Side-chain replacements in a minibinder against Shimia thalassica nitric oxide dioxygenase

The target is nitric oxide dioxygenase from Shimia thalassica, possibly a single domain of it.

Target sequence: MGSWKQVGAYRHMEDAQAKLVEQSYVCVFARKAELATKFYDHLFQQNPDLRALFQEDMYVQREMFVSILAMILKFASRPQTFHELASRLARQHENLGVSHAQYAMAVDALMAALQDVLQNEMAPETAQAWKKAIQELVSHMAPQNA

Starting binder sequence: SERIREIEERMEELREEIEALDEKLAELLMAIFDTGSITTENPEFNRLYKEFKKYDREYSRLMKELYRLMKELERLEREEERQ

Predicted structure:
Amino acid sequence: MGSWKQVGAYRHMEDAQAKLVEQSYVCVFARKAELATKFYDHLFQQNPDLRALFQEDMYVQREMFVSILAMILKFASRPQTFHELASRLARQHENLGVSHAQYAMAVDALMAALQDVLQNEMAPETAQAWKKAIQELVSHMAPQNA
Amino acid sequence: SERIREIEERMEELREEIEALDEKLAELLMAIFDTGSITTENPEFNRLYKEFKKYDREYSRLMKELYRLMKELERLEREEERQ
Repeated sequence: MGSWKQVGAYRHMEDAQAKLVEQSYVCVFARKAELATKFYDHLFQQNPDLRALFQEDMYVQREMFVSILAMILKFASRPQTFHELASRLARQHENLGVSHAQYAMAVDALMAALQDVLQNEMAPETAQAWKKAIQELVSHMAPQNA
Repeated sequence: SERIREIEERMEELREEIEALDEKLAELLMAIFDTGSITTENPEFNRLYKEFKKYDREYSRLMKELYRLMKELERLEREEERQ
């Protein structure tokens, strides 16, 4: 049947994506403060009342959030670590009552921030690899039946 | 291409240091998430967060150096293609 072929194709894609993602992780980490600024700019445009709560000393929370996301996405090629981090992150969001729309807004803001920051240095194949890594993160955090 | 080999060796050293920090930072994140209360009023969270910031700062410094070397390697490879 086809199950052995799916395993082989998965491994080939993982090797190619791992190389592209490895190069992109370095670029993302080197610019994570800029990425955080762009992410929260998008988020505050949709939620202007939150802007008043974020002053310069709130800057630490912004960098921590981006560091957490970048760290989790870096482990996409190491499924055990990725699963442990993603499941813990999902539990934190479950208790906060985050709506489906709020989840979608945060994902949209992250994708827009990645485009804004990395557009000049990101090849189309690298952008596709990041999109696939983010989709894999979302699939670990969201129920398949929902 | 002796210069390219030197850059590649330094990049490999950086990747090894970064990989060791990956493990430490992942363990710290799991411990932070396991506190259950991610707030500055939680003393356990504050202690773990200070430790996470210390290693994250070193991690970011190593990543910036690696990025700079990757850009230099790309430049040198382009120069070899012109010859």

Every structure and every effect on binding described here comes from computation, and none has been measured in an experiment.

With aspartate in place of Lys53, on the binder's second helix, computed binding is about unchanged. The lysine has no steady partner, and the aspartate puts a negative charge near the target's Glu63. Any repulsion appears to cost little, and the starting design is retained.

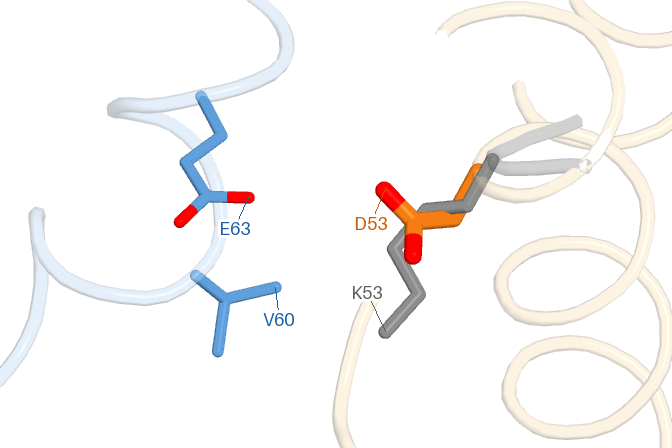
Aspartate (orange) in place of binder Lys53 (gray), with target Val60 and Glu63 (blue). These views use one predicted model apiece and draw its polar contacts as dashes; the description keeps to bonds found in a majority of the models.

Methionine in place of Leu25, on the first helix, gives a better predicted binder. Both side chains rest against the target's Met71, but the longer, more flexible methionine may fit it more comfortably. Elsewhere, a backbone hydrogen bond to target Gln92 passes from binder Phe33 to Ser37, and binder Ile38 reaches target Leu96. This variant becomes the best design so far.

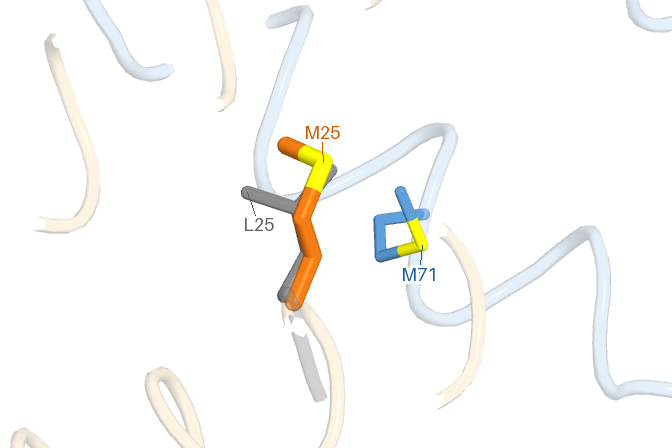
Methionine in place of binder Leu25, with target Met71.

Glutamate in place of Asp22, on the first helix, scores about level with the best design so far. It preserves the salt bridge to target Lys74 and also reaches Phe75, while binder Asp56 and Tyr59 lose their hydrogen bonds to the target. Gains and losses may cancel in this setting, and Asp22 stays.

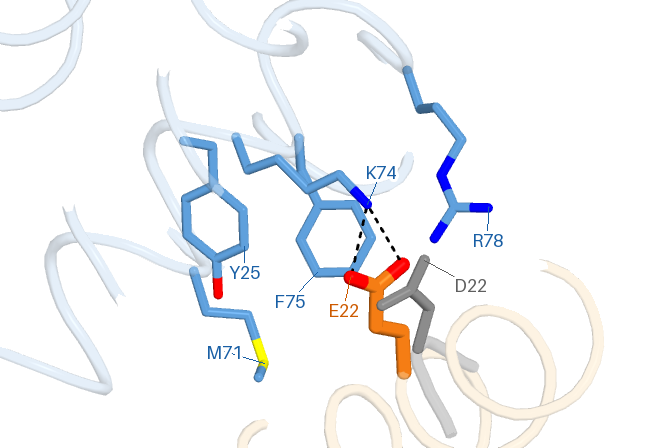
Glutamate in place of binder Asp22, with target Lys74, Phe75 and Arg78.

With valine in place of Phe33 on the first helix and phenylalanine in place of Tyr67 on the second, computed binding goes down sharply. The Phe33 ring lies among target Ile68, Ile72, Arg88, Leu89 and Gln92, and the small valine reaches neither isoleucine. Binder residue 67, now without its hydroxyl, loses a hydrogen bond to target Glu121 and shifts from Cys27 and Ala30 to Val26. Either replacement could be responsible, and both are dropped.

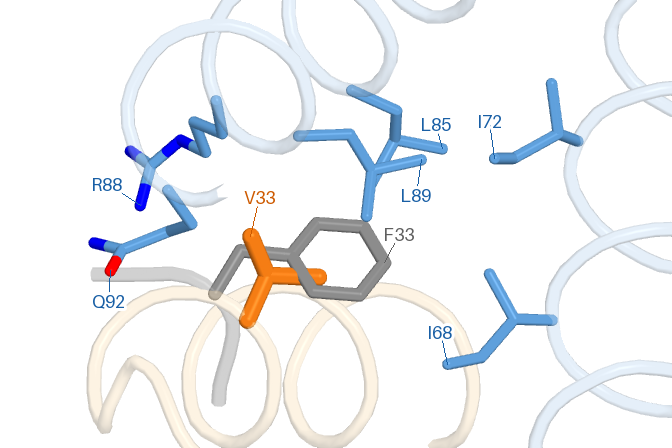
Valine in place of binder Phe33, with target Ile68, Ile72, Arg88, Leu89 and Gln92.

Glutamate in place of Asp34, on the first helix, is inferior by the score and is not kept. Either acid forms a salt bridge with target Arg88, so the local contacts do not explain the decline. Far from the replacement, binder Lys71 loses its salt bridge to target Glu121.

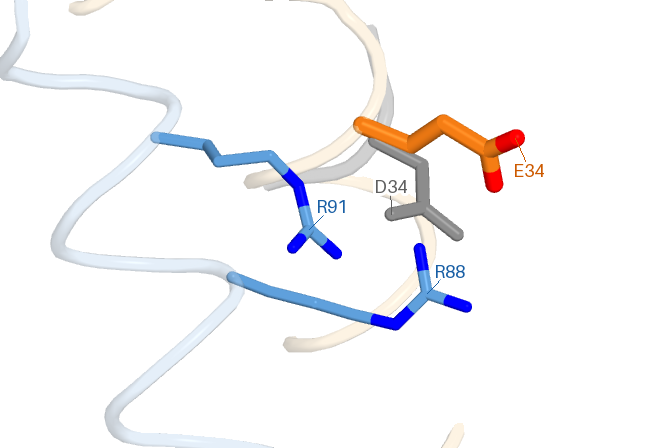
Glutamate in place of binder Asp34, with target Arg88 and Arg91.

Lysine in place of Glu23 on the first helix, together with alanine in place of Ile38 in the connecting loop, leaves computed binding much the same. The salt bridge from position 23 to target Arg78 disappears. Alanine only grazes target Gln92, whereas isoleucine lies against both Gln92 and Leu96. These contacts seem dispensable here, but the pair offers no gain and is set aside.

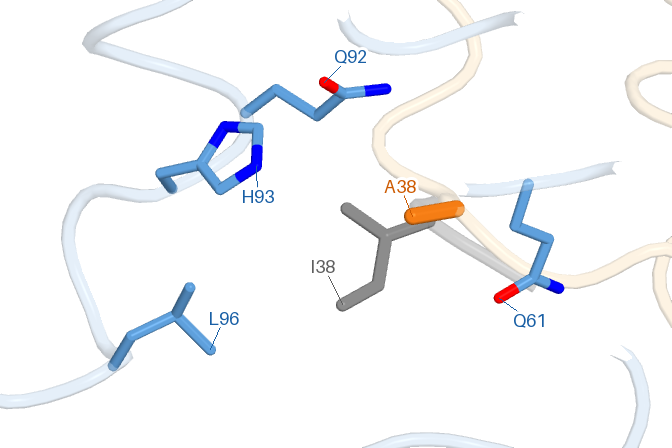
Alanine in place of binder Ile38, with target Gln92 and Leu96.

A variant with leucine in place of Phe33 and aspartate in place of Tyr49, on the second helix, is a poorer predicted binder. Leucine holds on to target Arg88, Leu89 and Gln92 but misses Ile68 and Ile72. The short, charged aspartate gives up most of the tyrosine's contact with target Val60 and Met64. Nonpolar packing thins at both sites, a likely cause, and neither replacement is kept.

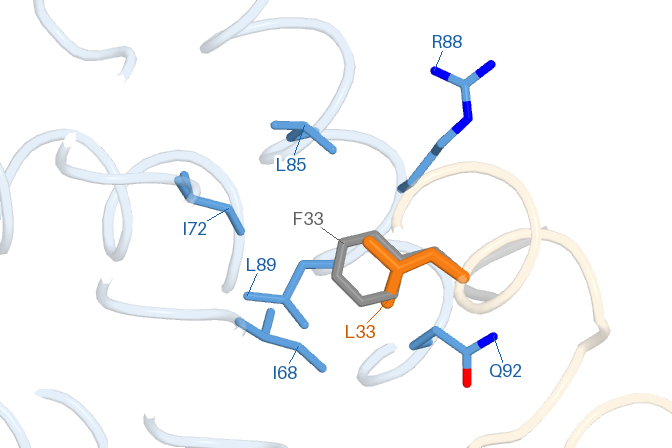
Leucine in place of binder Phe33, with target Ile68, Ile72, Arg88, Leu89 and Gln92.

Computed binding goes down with isoleucine in place of Asp56, on the second helix. The aspartate forms a salt bridge with target Lys32, hydrogen-bonds to Ser67 and touches Met64. Isoleucine can make neither polar interaction and leans on target Phe29, apparently a poor exchange. Asp56 is retained.

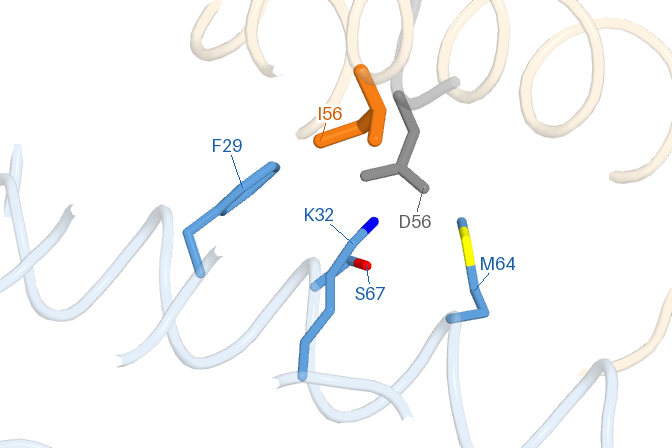
Isoleucine in place of binder Asp56, with target Phe29, Lys32, Met64 and Ser67.

Valine in place of Asp56 is likewise inferior by the score and is discarded. Though smaller than isoleucine, it makes the same trade, meeting target Phe29 and leaving Lys32 and Ser67. Together these variants suggest that the site needs the aspartate's polar bonds, although both side chains are also beta-branched, which can suit a helix poorly.

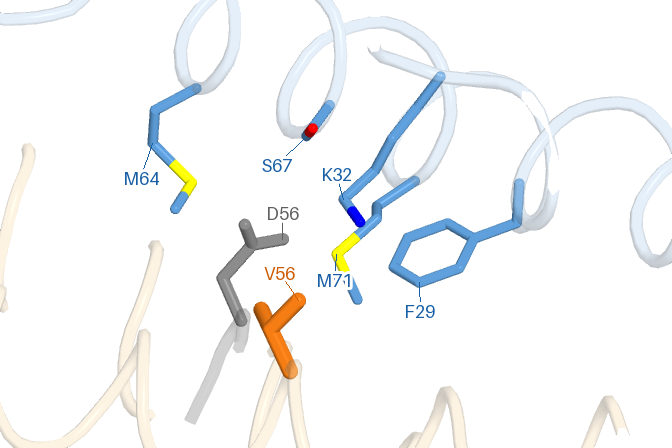
Valine in place of binder Asp56, with target Phe29, Lys32 and Ser67.

Leucine in place of Phe33, this time alone, makes a poorer predicted binder. It still sits against target Arg88 and Leu89 but no longer against Ile68, Ile72 or Gln92. This replacement is therefore costly without any change at binder Tyr49, probably because leucine cannot span the pocket as the aromatic ring does. Phe33 stays.

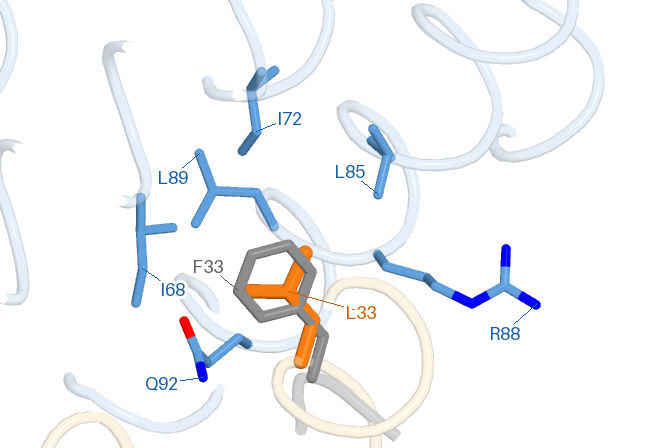
Leucine in place of binder Phe33, with target Ile68, Ile72, Leu85, Arg88, Leu89 and Gln92.

With isoleucine in place of Met63, on the second helix, computed binding goes up. Isoleucine keeps the methionine's contacts with target Tyr25, Val26 and Phe29 and adds Ala30, while nearby binder Tyr67 picks up target Val26. The branched side chain seems to cover this nonpolar stretch of helix more fully. Ile63 joins Met25 in the best design so far.

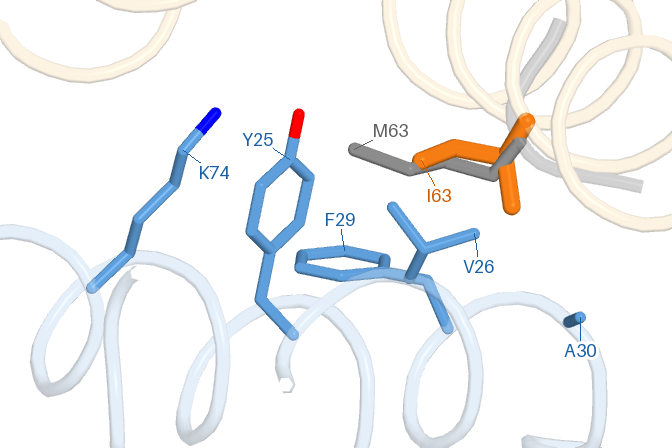
Isoleucine in place of binder Met63, with target Tyr25, Val26, Phe29 and Ala30.

Phenylalanine in place of Tyr49 and lysine in place of Leu66, both on the second helix, yield a poorer predicted binder. Position 49 still meets target Met64 and position 66 still meets target Val26, so the direct partners give no explanation. The missing hydroxyl or the new charge beside a nonpolar residue could matter. Neither replacement is carried forward.

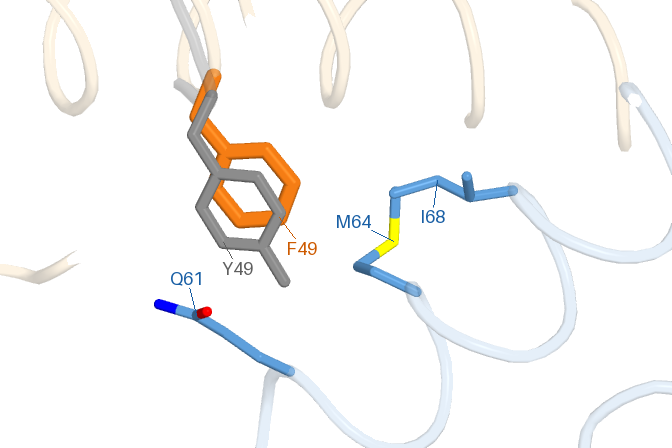
Phenylalanine in place of binder Tyr49, with target Gln61, Met64 and Ile68.

A variant with arginine in place of Glu12 on the first helix and tyrosine in place of Phe52 on the second is superior by the score. Position 12 has no lasting contact with the target before or after, and either ring at position 52 lies against target Met64 and Ile68. The contacts do not account for the gain, and neither replacement can be credited alone. Both enter the best design so far.

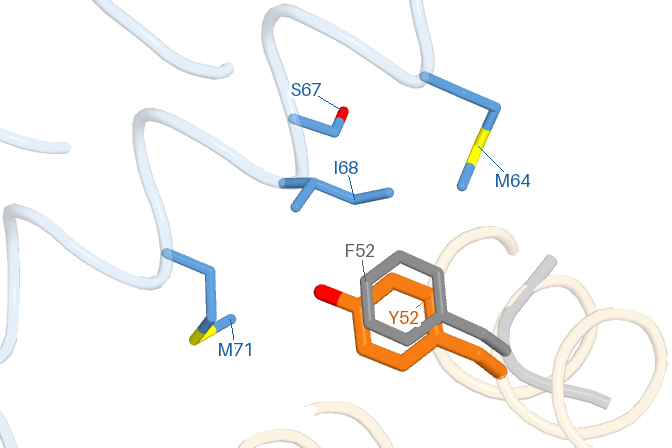
Tyrosine in place of binder Phe52, with target Met64, Ser67, Ile68 and Met71.

Leucine in place of Tyr52 sends computed binding down. It touches the same target residues, Met64 and Ile68, but a broad ring may cover them better. Binder Tyr67 also loses contact with target Arg31. Tyr52 is kept, though this comparison does not show whether tyrosine improves on phenylalanine.

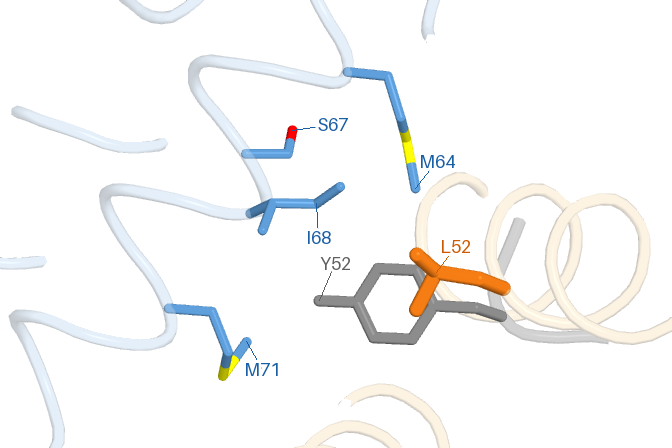
Leucine in place of binder Tyr52, with target Met64, Ser67, Ile68 and Met71.

Lysine in place of Arg15, on the first helix, combined with histidine in place of Tyr49, is inferior by the score. Position 15 loses only a faint contact with target Tyr25 and Val26. In the best design so far, Tyr49 rests on target Met58 and hydrogen-bonds to its backbone, whereas histidine merely brushes Met64. That loss is plausible as a cause but is not tested alone, and the pair is dropped.

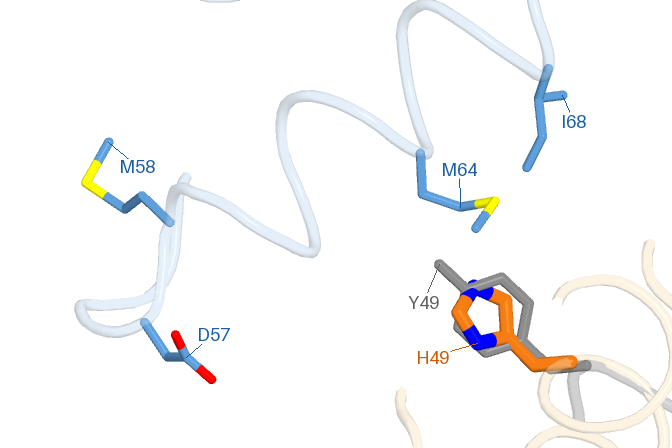
Histidine in place of binder Tyr49, with target Asp57, Met58 and Met64.

Glutamate in place of Asp22, now in a binder carrying Arg12, Tyr52 and Ile63, gives a far poorer predicted binder. As before, it keeps the salt bridge to target Lys74 and adds Phe75. Elsewhere, binder Glu23 loses its salt bridge to target Arg78, and binder Leu29 and Asp34 lose packing against target Met71 and Arg88, respectively. Since the same replacement is neutral in the earlier design, tolerance of the longer acid seems to depend on the rest of the binder. Asp22 remains.

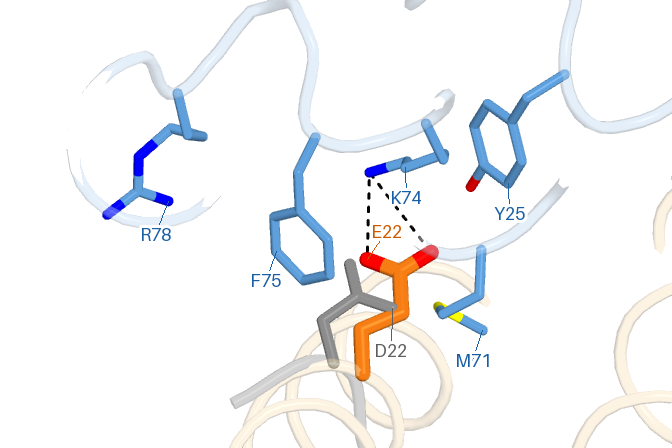
Glutamate in place of binder Asp22, with target Met71, Lys74, Phe75 and Arg78.

With aspartate in place of Ile18 and leucine in place of Phe33, both on the first helix, computed binding goes down steeply. Position 18 exchanges nonpolar contact with target Tyr25 for a hydrogen bond to it and a salt bridge to Lys74. Leucine gains a backbone hydrogen bond to target Gln92 but lacks the ring's packing against Met58, Ile72 and Gln92. Leucine is already unfavorable alone in an earlier design, so the aspartate's share is uncertain. Neither is kept.

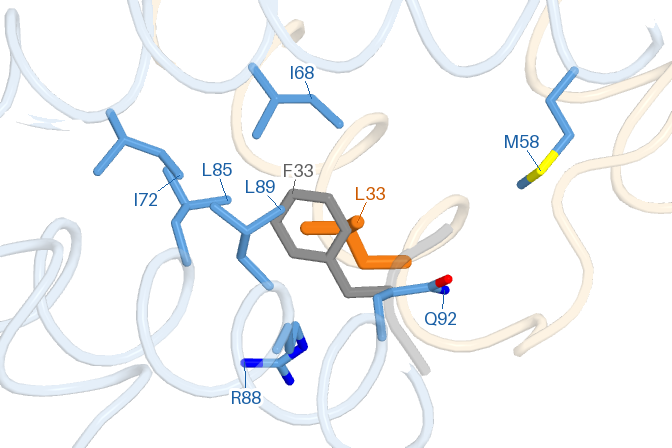
Leucine in place of binder Phe33, with target Met58, Ile72, Arg88, Leu89 and Gln92.

Glutamate in place of Leu66 is far inferior by the score and is discarded. The side chain still lies against target Val26, but it now brings a carboxylate to a nonpolar surface and gains no salt bridge. The cost of stripping water from that charge is a likely reason, and it could also apply to the lysine tried here.

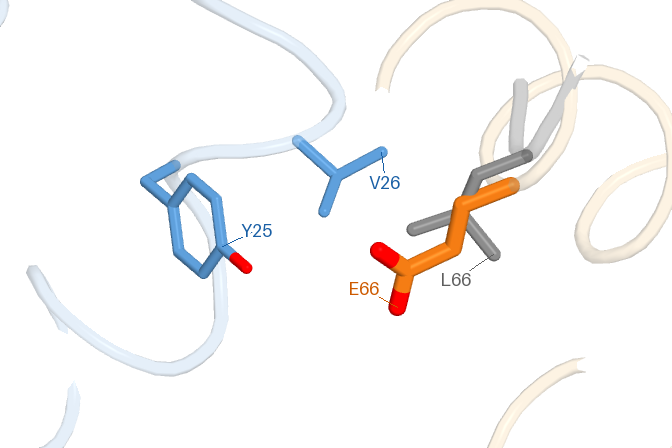
Glutamate in place of binder Leu66, with target Tyr25 and Val26.

Isoleucine in place of Leu29 and phenylalanine in place of Ile32, both on the first helix, make a much poorer predicted binder. Position 29 keeps its target partners Ile68, Met71 and Leu85, and position 32 swaps a glancing contact with Gln92 for one with Ile68. Binder Ile18 also leaves target Tyr25. These modest shifts do not explain so large a decline, though the new shapes may fit poorly. Both replacements are dropped.

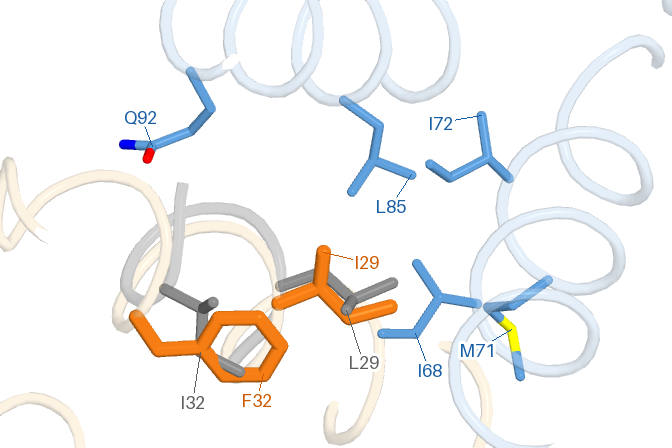
Isoleucine in place of binder Leu29 and phenylalanine in place of Ile32, with target Ile68, Met71, Leu85 and Gln92.

The best design overall has arginine in place of Glu12, methionine in place of Leu25, tyrosine in place of Phe52 and isoleucine in place of Met63. It is a far better predicted binder than the starting design, and its interface is modelled with confidence.

Final binder sequence: SERIREIEERMRELREEIEALDEKMAELLMAIFDTGSITTENPEFNRLYKEYKKYDREYSRLIKELYRLMKELERLEREEERQ

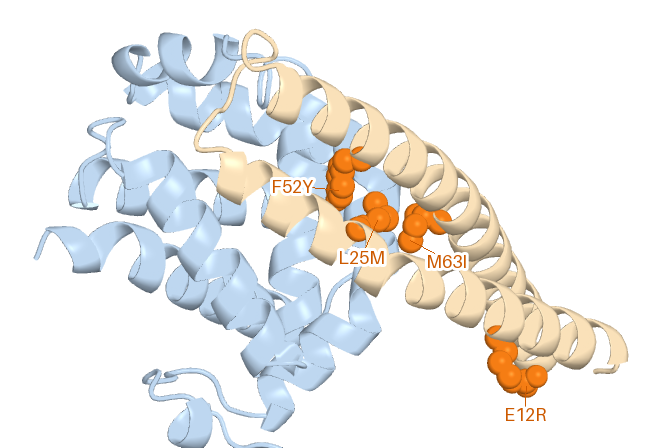
The whole final complex, with the target pale blue, the binder pale orange and the side chains that differ from the start as orange spheres.

The predictions favor a binder that covers this target's nonpolar patches with closely fitting side chains. On the first helix, that means an aromatic ring at position 33 among target Ile72, Arg88 and Leu89, and methionine at 25 against target Met71. On the second, they favor a ring at 52 over target Met64 and Ile68, isoleucine at 63 against target Tyr25, Val26, Phe29 and Ala30, and uncharged leucine at 66 beside target Val26. Binder Leu29, Tyr49 and Tyr67 also look worth keeping, although they are changed only in paired replacements.

Among polar contacts, the predictions favor short acids: binder Asp56 with target Lys32 and Ser67, binder Asp34 with target Arg88, and binder Asp22 with target Lys74. In the final model, binder loop residues 38 to 40 also hydrogen-bond to target Asp57 and Met58, though no variant isolates their value. The changes to avoid are smaller aliphatic residues at 33 or 52, branched nonpolar residues at 56, longer acids at 22 or 34, and charge, especially negative charge, at 66.